How does a small helical protein recognize a surface crowded with positive charge? The target here is an ATP-dependent zinc protease from the Terrabacteria group, possibly just one domain of it. Its site consists mostly of loops and strands, where flexible arginine and lysine side chains surround a few aromatic rings and a methionine.

Target sequence: MKKRRGKSRVTVGWREWVSLPELGIEAIKAKIDTGARTSSLHAFNLKRFRRDGVDMVRFDIHPIQRDSKTSVTVEAPLVGEKTVRSSSGHAQKRPVIETTIVLCGIPVKAEVTLTRRDVMGFRMLIGRKTLAGRFLVDPKRSYLGGKPPEETRKRAGRGKG

Starting minibinder, 63 residues: EDYEERMERYNEIMDKALELYKNGQREELREYVKKELAPQMPEFEDFEDDEIFEYFRDEAEEE

In silico complex, binder last:
């Protein structure tokens, strides 16, 4: 009898609402992007610092859909840099943080690149490294993890507080 | 750098598409989405009609 591998994989749509609990963000809309290895988050005003011997980055995000004026300031461990290429081919080094993404009820500790390449409908992209081993992607469905209530979607999040 | 300008244009496009959806203007919505939204969201280039309508049903619920 063949033993089943660990837990059954969870199916996600091509877009999902996720939470970033360590950043105090209850809901942010993400595109599932199997063409990207690492996940990314559109971020502004990045400032590096150290806390208790740990490299950190403080940055602003816009978690509310279609709103470019409401921001929240968050902090996360800085775990590296990633070289990314613009459409013109120019290489840029972007910070990589570590944080927990809750995707369809599954918490995944993930590396997330902070980028200024915005996808207007999505503040966040979920890459293969986050998805592998845990998730299957249904490219024709959306929000299989559910849609948060309006008040949750319109809240900027707690940030530090 | 001109993130706010791009967001304003995106919001204008979305507002018009939502209007067409809410009015039941299905052919106009399809044409508008393919012409105006797909350049900013390439996923729409290959959407069938039911995928377009499902997308805007969801977007209308989020308002």
């Amino acid at each position: 009898m063949k033993k089943r591998r660990g837990k059954s994989r969870v199916t996600v749509g091509w877009r999902e609402w996720v939470s970033l609990p360590e950043l105090g963000i209850e809901a942010i809309k993400a595109k599932i992007d199997t063409g990207a290895r690492t996940s990314s988050l559109h971020a502004f005003n990045l400032k590096r610092f150290r806390r208790d011997g740990v490299d950190m980055v403080r940055f602003d995000i816009h978690p509310i859909q279609r709103d470019s004026k409401t921001s929240v300031t968050v902090e996360a461990p800085l775990v590296g840099e990633k070289t990314v290429r613009s459409s013109s081919g120019h290489a840029q080094k972007r910070p990589v943080i570590e944080t927990t993404i809750v995707l369809c009820g599954i918490p995944v500790k993930a590396e997330v690149t902070l980028t200024r390449r915005d996808v207007m409908g999505f503040r966040m992209l979920i890459g293969r490294k986050t998805l592998a081993g845990r998730f299957l992607v249904d490219p024709k469905r959306s929000y299989l993890g559910g849609k948060p209530p309006e008040e949750t979607r319109k809240r900027a999040g707690r940030g530090k507080g | 750098e001109d993130y706010e300008e791009r967001m304003e244009r995106y919001n204008e496009i979305m507002d018009k598409a939502l209007e067409l959806y809410k009015n039941g203007q299905r052919e106009e919505l399809r044409e508008y989405v393919k012409k105006e939204l797909a350049p900013q969201m390439p996923e729409f280039e290959d959407f069938e009609d039911d995928e377009i309508f499902e997308y805007f049903r969801d977007e209308a619920e989020e308002e």

All structures and outcomes below reflect how a predictive model sees the interface; none comes from a laboratory.

The binder lays helix 1 against target Arg66, Ser68 and Met120, while helix 4 faces target Trp14, Arg15, Lys29, Lys140, Tyr143, Lys147 and Arg153. Each trial alters the baseline, the best design so far, which is initially the starting sequence.

## Trial 1: Positions 15, 51 and 62

Judged against the baseline, D15E+E51K+E62A has a far looser predicted hold. The binder's Asp15, Glu51 and Glu62 form salt bridges with target Arg66, Lys140 and Lys29, respectively. The changes lengthen the first acid, reverse the second and remove the third. The variant cannot be placed reliably, so lost charge complementarity is only an inference.

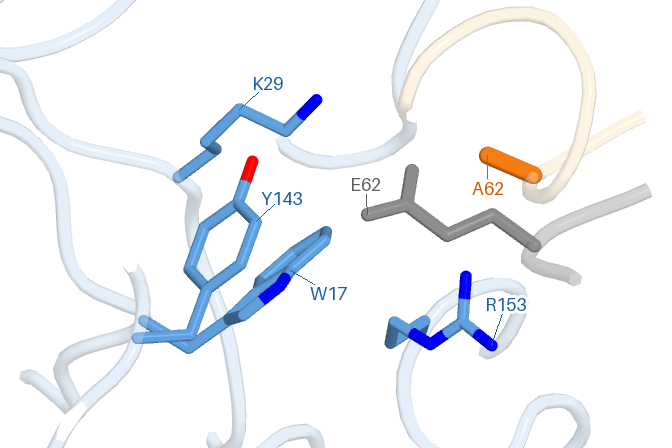
E62A near target Trp17, Lys29 and Arg153, with the old side chain gray, the new one orange and target residues blue. The close-ups each come from a single predicted structure, whose polar contacts are dashed; the text counts only contacts that most of the models share.

## Trial 2: Positions 6, 58 and 63

The computed verdict on R6E+D58I+E63I is detrimental. Binder position 6 trades a salt bridge with target Asp118 for one with Arg117. Ile58 still rests against target Tyr143 but cannot keep the aspartate's bridges to Arg15 and Lys147, a plausible cost. Position 63 makes little contact in either form.

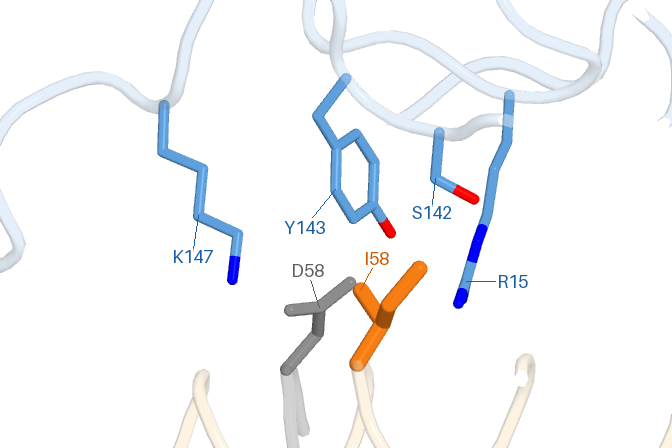
D58I beside target Arg15, Tyr143 and Lys147.

## Trial 3: Positions 7, 11 and 51

With M7P+N11D+E51D, predicted affinity falls. The binder shifts, and Pro7 leaves target Arg66 and Ser68. Asp11 loses the asparagine's hydrogen bonds to target Arg66, and the shorter Asp51 no longer reaches target Lys140. Proline, lacking a backbone NH, may also distort helix 1.

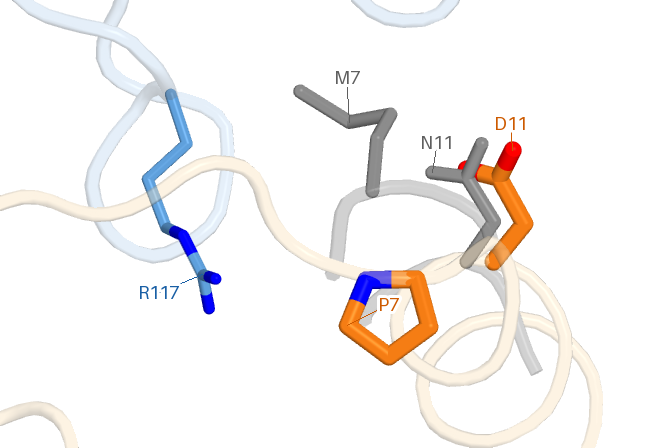
M7P+N11D near target Arg117, with the old binder laid onto the new pose.

## Trial 4: Positions 6, 7 and 14

The affinity expected from R6Y+M7P+M14F trails that of the baseline. Binder Arg6 can no longer pair with target Asp118, proline again interrupts helix 1, and a ring replaces Met14 near target Arg66. No dependable placement emerges to distinguish these effects.

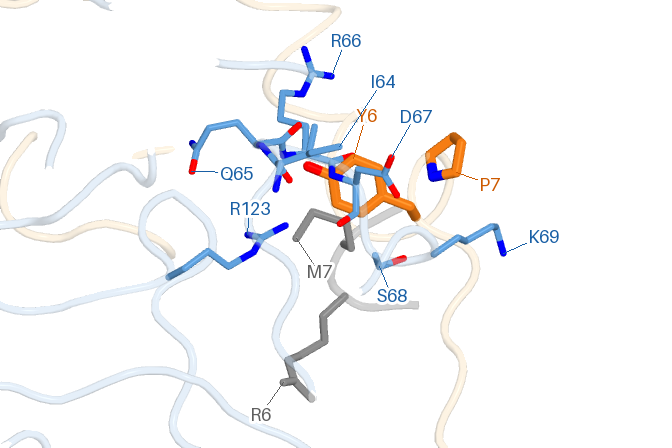
R6Y+M7P near target Arg66, Ser68 and Arg123, with the variant laid onto the earlier design's pose.

## Trial 5: Positions 6 and 62

Carrying R6A+E62R, the design is predicted to bind far worse. Alanine removes the charge that pairs with target Asp118, and arginine puts a cation where binder Glu62 meets target Lys29 and Arg153. Repulsion is plausible, although the variant's position is unresolved.

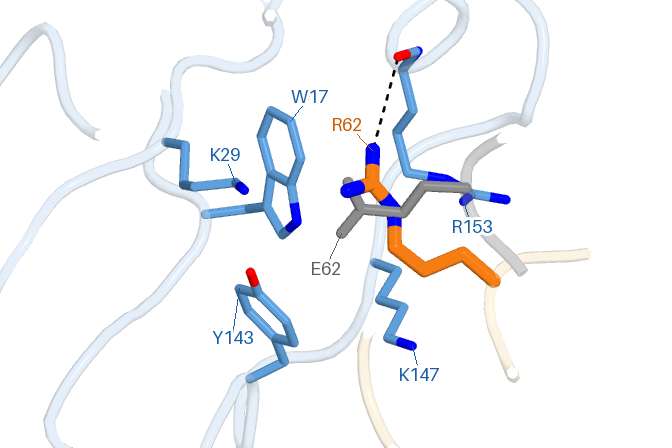
E62R near target Lys29, Lys147 and Arg153.

## Trial 6: Positions 4, 11 and 62

For E4W+N11D+E62F, modelled binding deteriorates sharply. The binder loses acids near target Ser68 and Lys29, along with the Asn11 amide that hydrogen-bonds to target Arg66. With no trustworthy geometry for the complex, the loss cannot be apportioned.

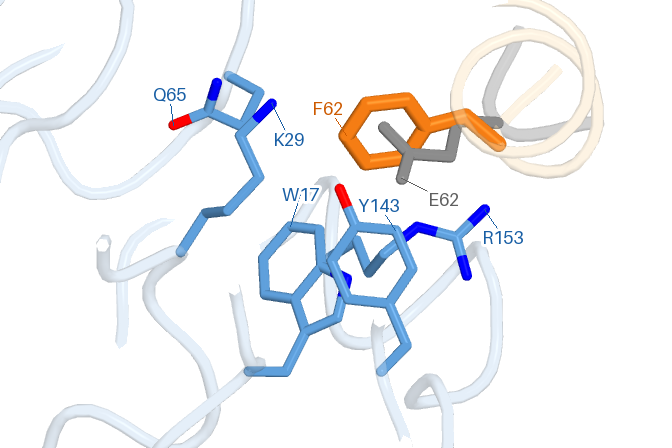
E62F near target Trp17, Lys29 and Arg153.

## Trial 7: Positions 47, 58 and 59

The predicted grip of F47L+D58S+E59Q is much looser than the baseline's. Leucine replaces the binder ring lying against target Trp14, and the other changes neutralize acids serving target Arg15, Lys29 and Lys147. The arrangement is uncertain, but neutral hydrogen-bonding groups may be poor substitutes for both charges at once.

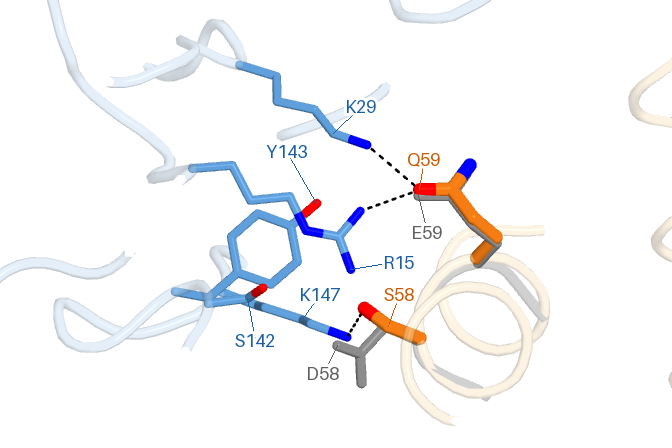
D58S+E59Q facing target Arg15, Lys29 and Lys147.

## Trial 8: Positions 3 and 43

Y3F+E43D is computed to be beneficial and becomes the baseline. Binder Phe3 keeps the tyrosine's contacts with target His42, Phe44, His62, Ser68 and Met120, suggesting that the hydroxyl is dispensable. The shorter Asp43 leaves target Trp14 but retains the salt bridge to Lys31. Binder Glu4 also settles against target Ser68. These modest differences do not clearly explain the gain.

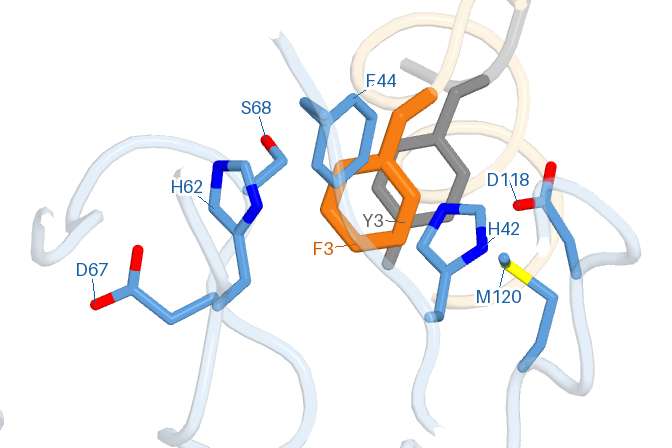
Y3F among target His42, Phe44, His62 and Met120.

## Trial 9: Positions 43, 61 and 62

With D43I+E61Q+E62D, expected affinity drops. Binder Ile43 touches target Trp14 and Lys31 but offers no charge, and Gln61 gives up the bridge to target Lys147. Asp62 pairs with that lysine instead, abandoning target Lys29 and Arg153. Binder Glu51 and Asp58 also lose salt bridges, so the damage may be widely spread.

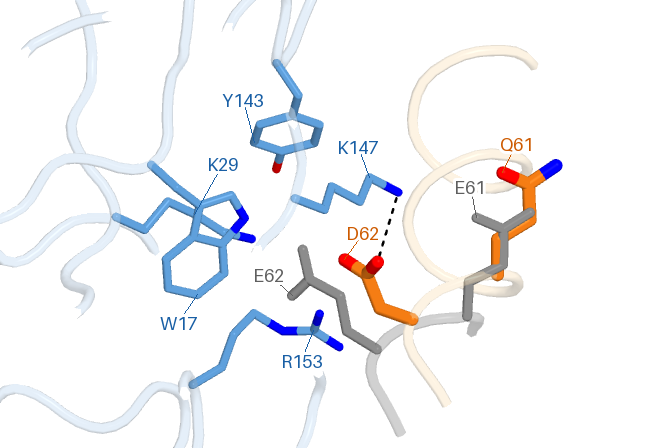
E61Q+E62D near target Lys29, Lys147 and Arg153.

## Trial 10: Positions 6 and 62

The affinity predicted for R6E+E62I lies far below the baseline's. Binder Glu6 stays against target Met120, and Ile62 contacts target Trp17 and Arg153, keeping the backbone hydrogen bond to the latter. The bridges to target Asp118 and Lys29 disappear, and nonpolar contact apparently fails to compensate.

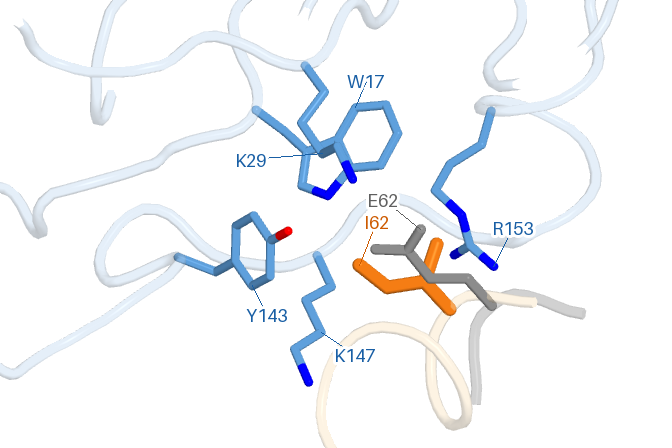
E62I beside target Trp17, Lys29 and Arg153.

## Trial 11: Positions 1, 4 and 59

Carrying E1K+E4Q+E59R, the design is expected to bind much more weakly. Binder Glu1 pairs with target Arg116, and Glu59 with target Arg15 and Lys29; both become cations, while Glu4 beside target Ser68 turns neutral. No reliable complex results, consistent with like charges repelling.

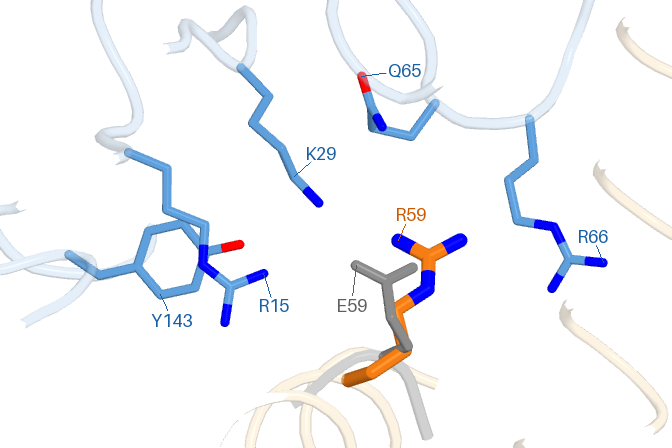
E59R near target Arg15 and Lys29.

## Trial 12: Positions 14 and 62

For M14W+E62D, predicted binding declines steeply. Binder Trp14 makes fuller contact with target Arg66 than methionine does. Asp62 again turns from target Lys29 and Arg153 to Lys147, which loses its bridge to binder Asp58. Reach therefore seems to matter as well as charge, although the tryptophan may share responsibility.

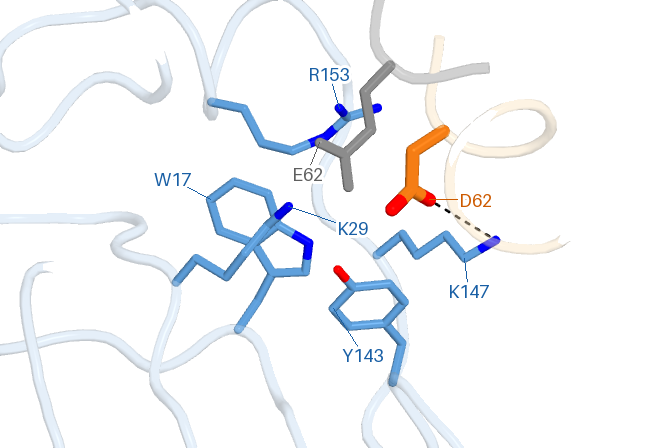
E62D near target Lys29, Lys147 and Arg153.

## Trial 13: Positions 41, 55 and 58

M41Q+Y55F+D58H has a firmer modelled hold and becomes the baseline. Binder Gln41 largely withdraws from target Gly121 and Phe122. Phe55 retains contact with target Trp14 and Arg15, adding a backbone hydrogen bond to the arginine.

Binder His58 forfeits the aspartate's salt bridges but fits against target Ser142, Tyr143 and Lys147, hydrogen-bonding to the lysine. Binder Glu54 now bridges to target Arg15 and hydrogen-bonds to Ser142, while Glu51 releases target Lys140. This exchange of partners may explain why losing Asp58 is affordable here, though no single change can be credited.

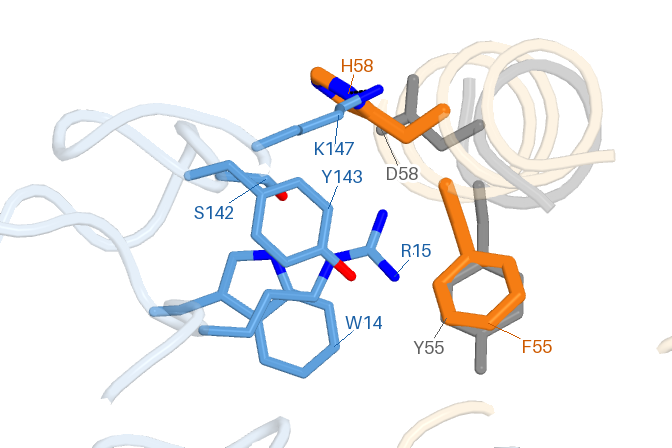
Y55F+D58H beside target Trp14, Arg15, Tyr143 and Lys147.

## Trial 14: Positions 7, 14 and 63

M7V+M14E+E63N is computed to be detrimental. Binder Glu14 gains a bridge to target Arg66, but Asn11 loses its backbone hydrogen bond to that residue. The shorter Val7 no longer reaches target Met120, and Asn63 finds no lasting partner. Binder Glu54 also releases target Arg15. The new ion pair seemingly does not repay these losses.

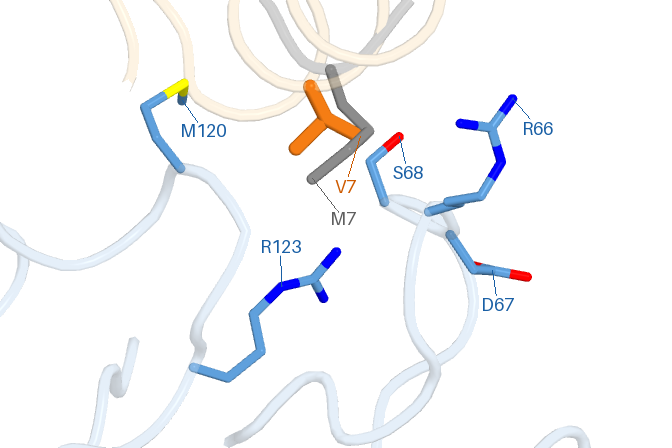
M7V near target Arg66, Ser68 and Met120.

## Trial 15: Positions 4, 41 and 61

With E4F+Q41E+E61A, predicted affinity falls a long way. Binder Phe4 keeps contact with target Ser68 but loses the baseline's bridge to Lys69, and Ala61 loses the bridge to target Lys147. Glu41 only skims target Val119 and Met120. Removing the acids is a likely cost, despite a new bridge from binder Glu63 to target Arg66.

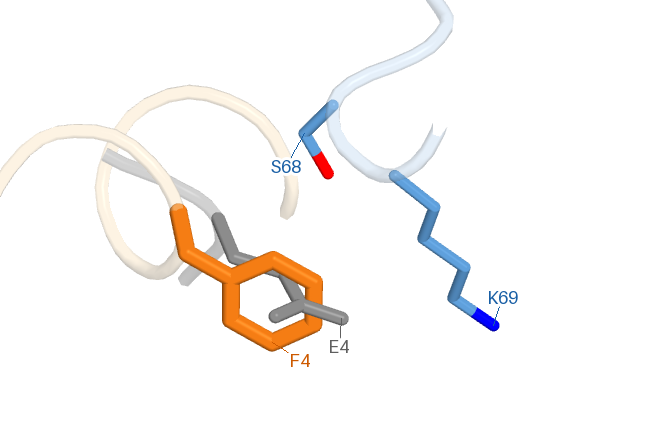
E4F beside target Ser68 and Lys69.

## Trial 16: Positions 4 and 40

The affinity expected from E4K+Q40L roughly equals that of the baseline, which is retained. Binder Lys4 still touches target Ser68 but cannot pair with Lys69, and Leu40, like the glutamine, only grazes target Met120. Unless the changes offset each other, the Lys69 bridge matters little, which points to positions 41 and 61 in the preceding trial.

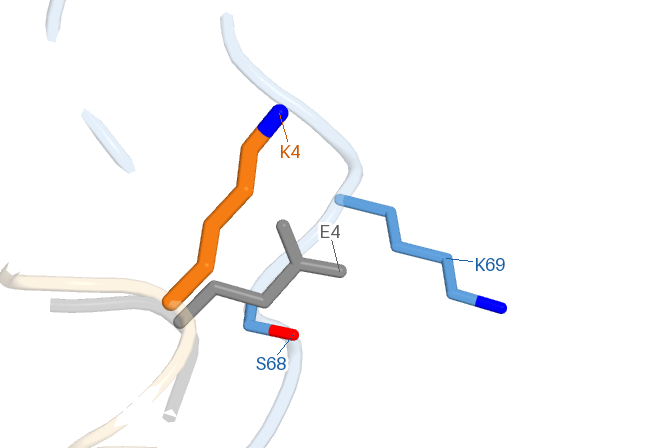
E4K beside target Ser68 and Lys69.

## Trial 17: Positions 4 and 59

Carrying E4R+E59S, the design is predicted to bind far worse. Binder Arg4 behaves like the tolerated lysine, touching only target Ser68. Ser59 loses the bridges to target Arg15 and Lys29, and binder Glu62 detaches from target Trp17 and Arg153. Position 59 is thus the likelier cause, perhaps because it steadies the end of helix 4.

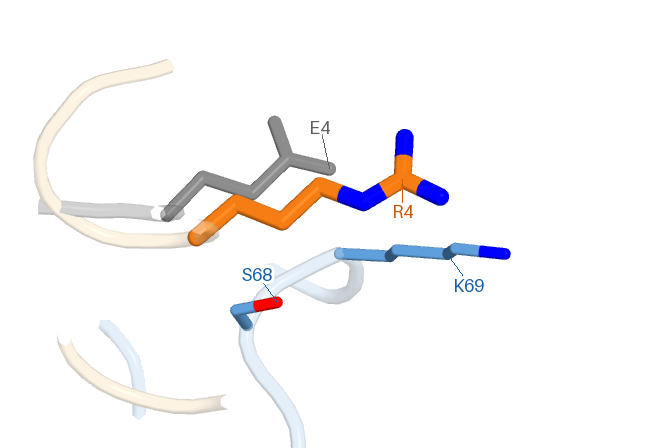
E4R beside target Ser68 and Lys69.

## Trial 18: Positions 55 and 59

For F55M+E59D, modelled binding deteriorates. Binder Asp59 preserves the bridges to target Arg15 and Lys29. Met55 keeps target Trp14 and the backbone hydrogen bond to Arg15, but loses the ring's close fit against that arginine. Farther away, binder Phe3 and Met7 leave target Met120. Poorer packing may outweigh the conserved charge.

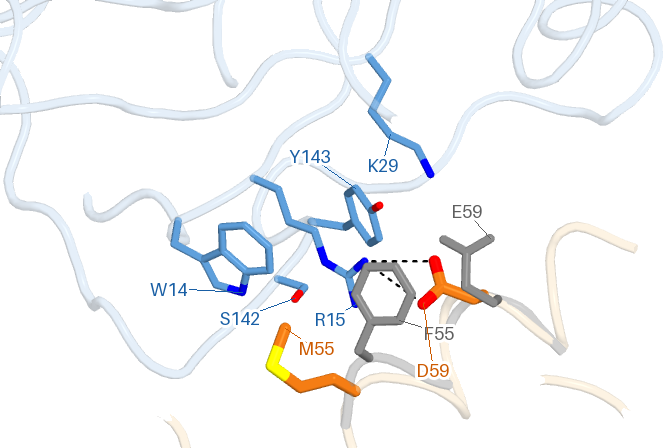
F55M+E59D near target Trp14, Arg15 and Lys29.

## Trial 19: Positions 7, 33 and 40

M7Q+V33A+Q40L has a firmer predicted hold and becomes the baseline. Binder Gln7 gives up target Met120 but keeps Arg66 and Ser68, and its amide adds a hydrogen bond to Arg123. Position 33 has no persistent target contact in either form.

Binder Leu40 now forms a main-chain hydrogen bond with target Met120, while Gln41 and Pro42 close against target Met120 and Val119. Leu40 makes no such bond in trial 16, so the effect probably depends on its companions.

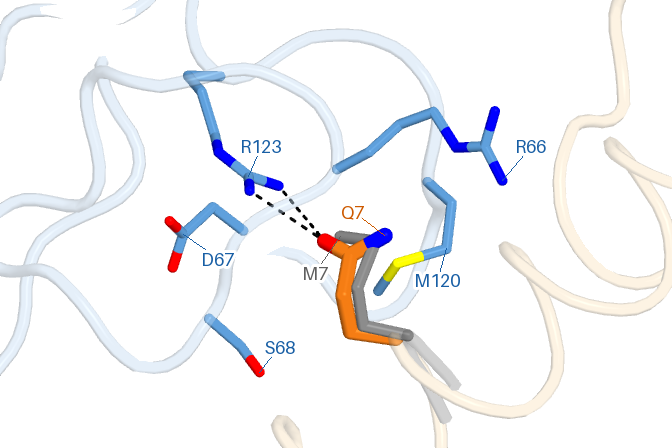
M7Q near target Arg66, Ser68 and Arg123.

## What this target asks of a binder

The best design overall carries Y3F+M7Q+V33A+Q40L+M41Q+E43D+Y55F+D58H. It is predicted to bind far better than the start, with a confidently modelled interface.

Final sequence: EDFEERQERYNEIMDKALELYKNGQREELREYAKKELAPLQPDFEDFEDDEIFEFFRHEAEEE

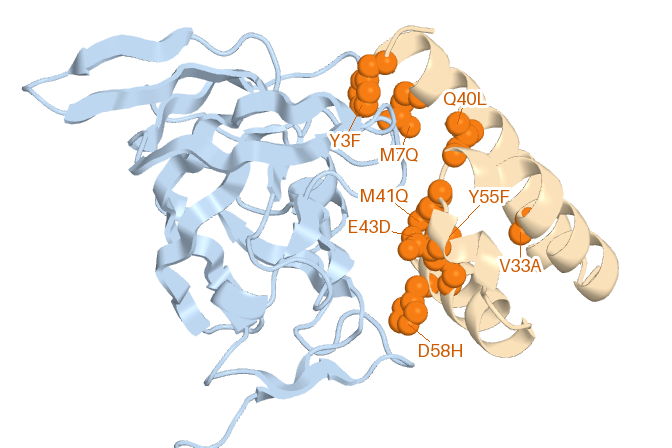
The final complex, with the target pale blue, the binder pale orange and side chains that differ from the start as orange spheres.

The predictions favor well-placed acids along helix 4, although every trial combines changes and individual preferences remain inferences. Binder Glu59 serves target Arg15 and Lys29, Glu62 spans target Trp17, Lys29 and Arg153, and Glu61 meets target Lys147. Every variant that shortens, neutralizes or reverses one of these fares worse. Binder Asp43, Glu51 and Glu54 extend the pairing to target Lys31, Lys140 and Arg15.

Between the charges, the models favor rings: binder Phe3 against target His42 and His62, Phe47 and Phe55 against target Trp14, and the polar His58 against target Tyr143. Target Arg66 is met by binder Gln7, Asn11 and Asp15, and target Met120 by Arg6, Tyr10 and the backbone at position 40. Position 4 appears tolerant of charge reversal.

The predictions disfavor proline in helix 1, aspartate at position 11, replacing binder Arg6, and exchanging a paired acid for a hydrocarbon side chain. Even a matching charge appears to need enough length to reach its partner.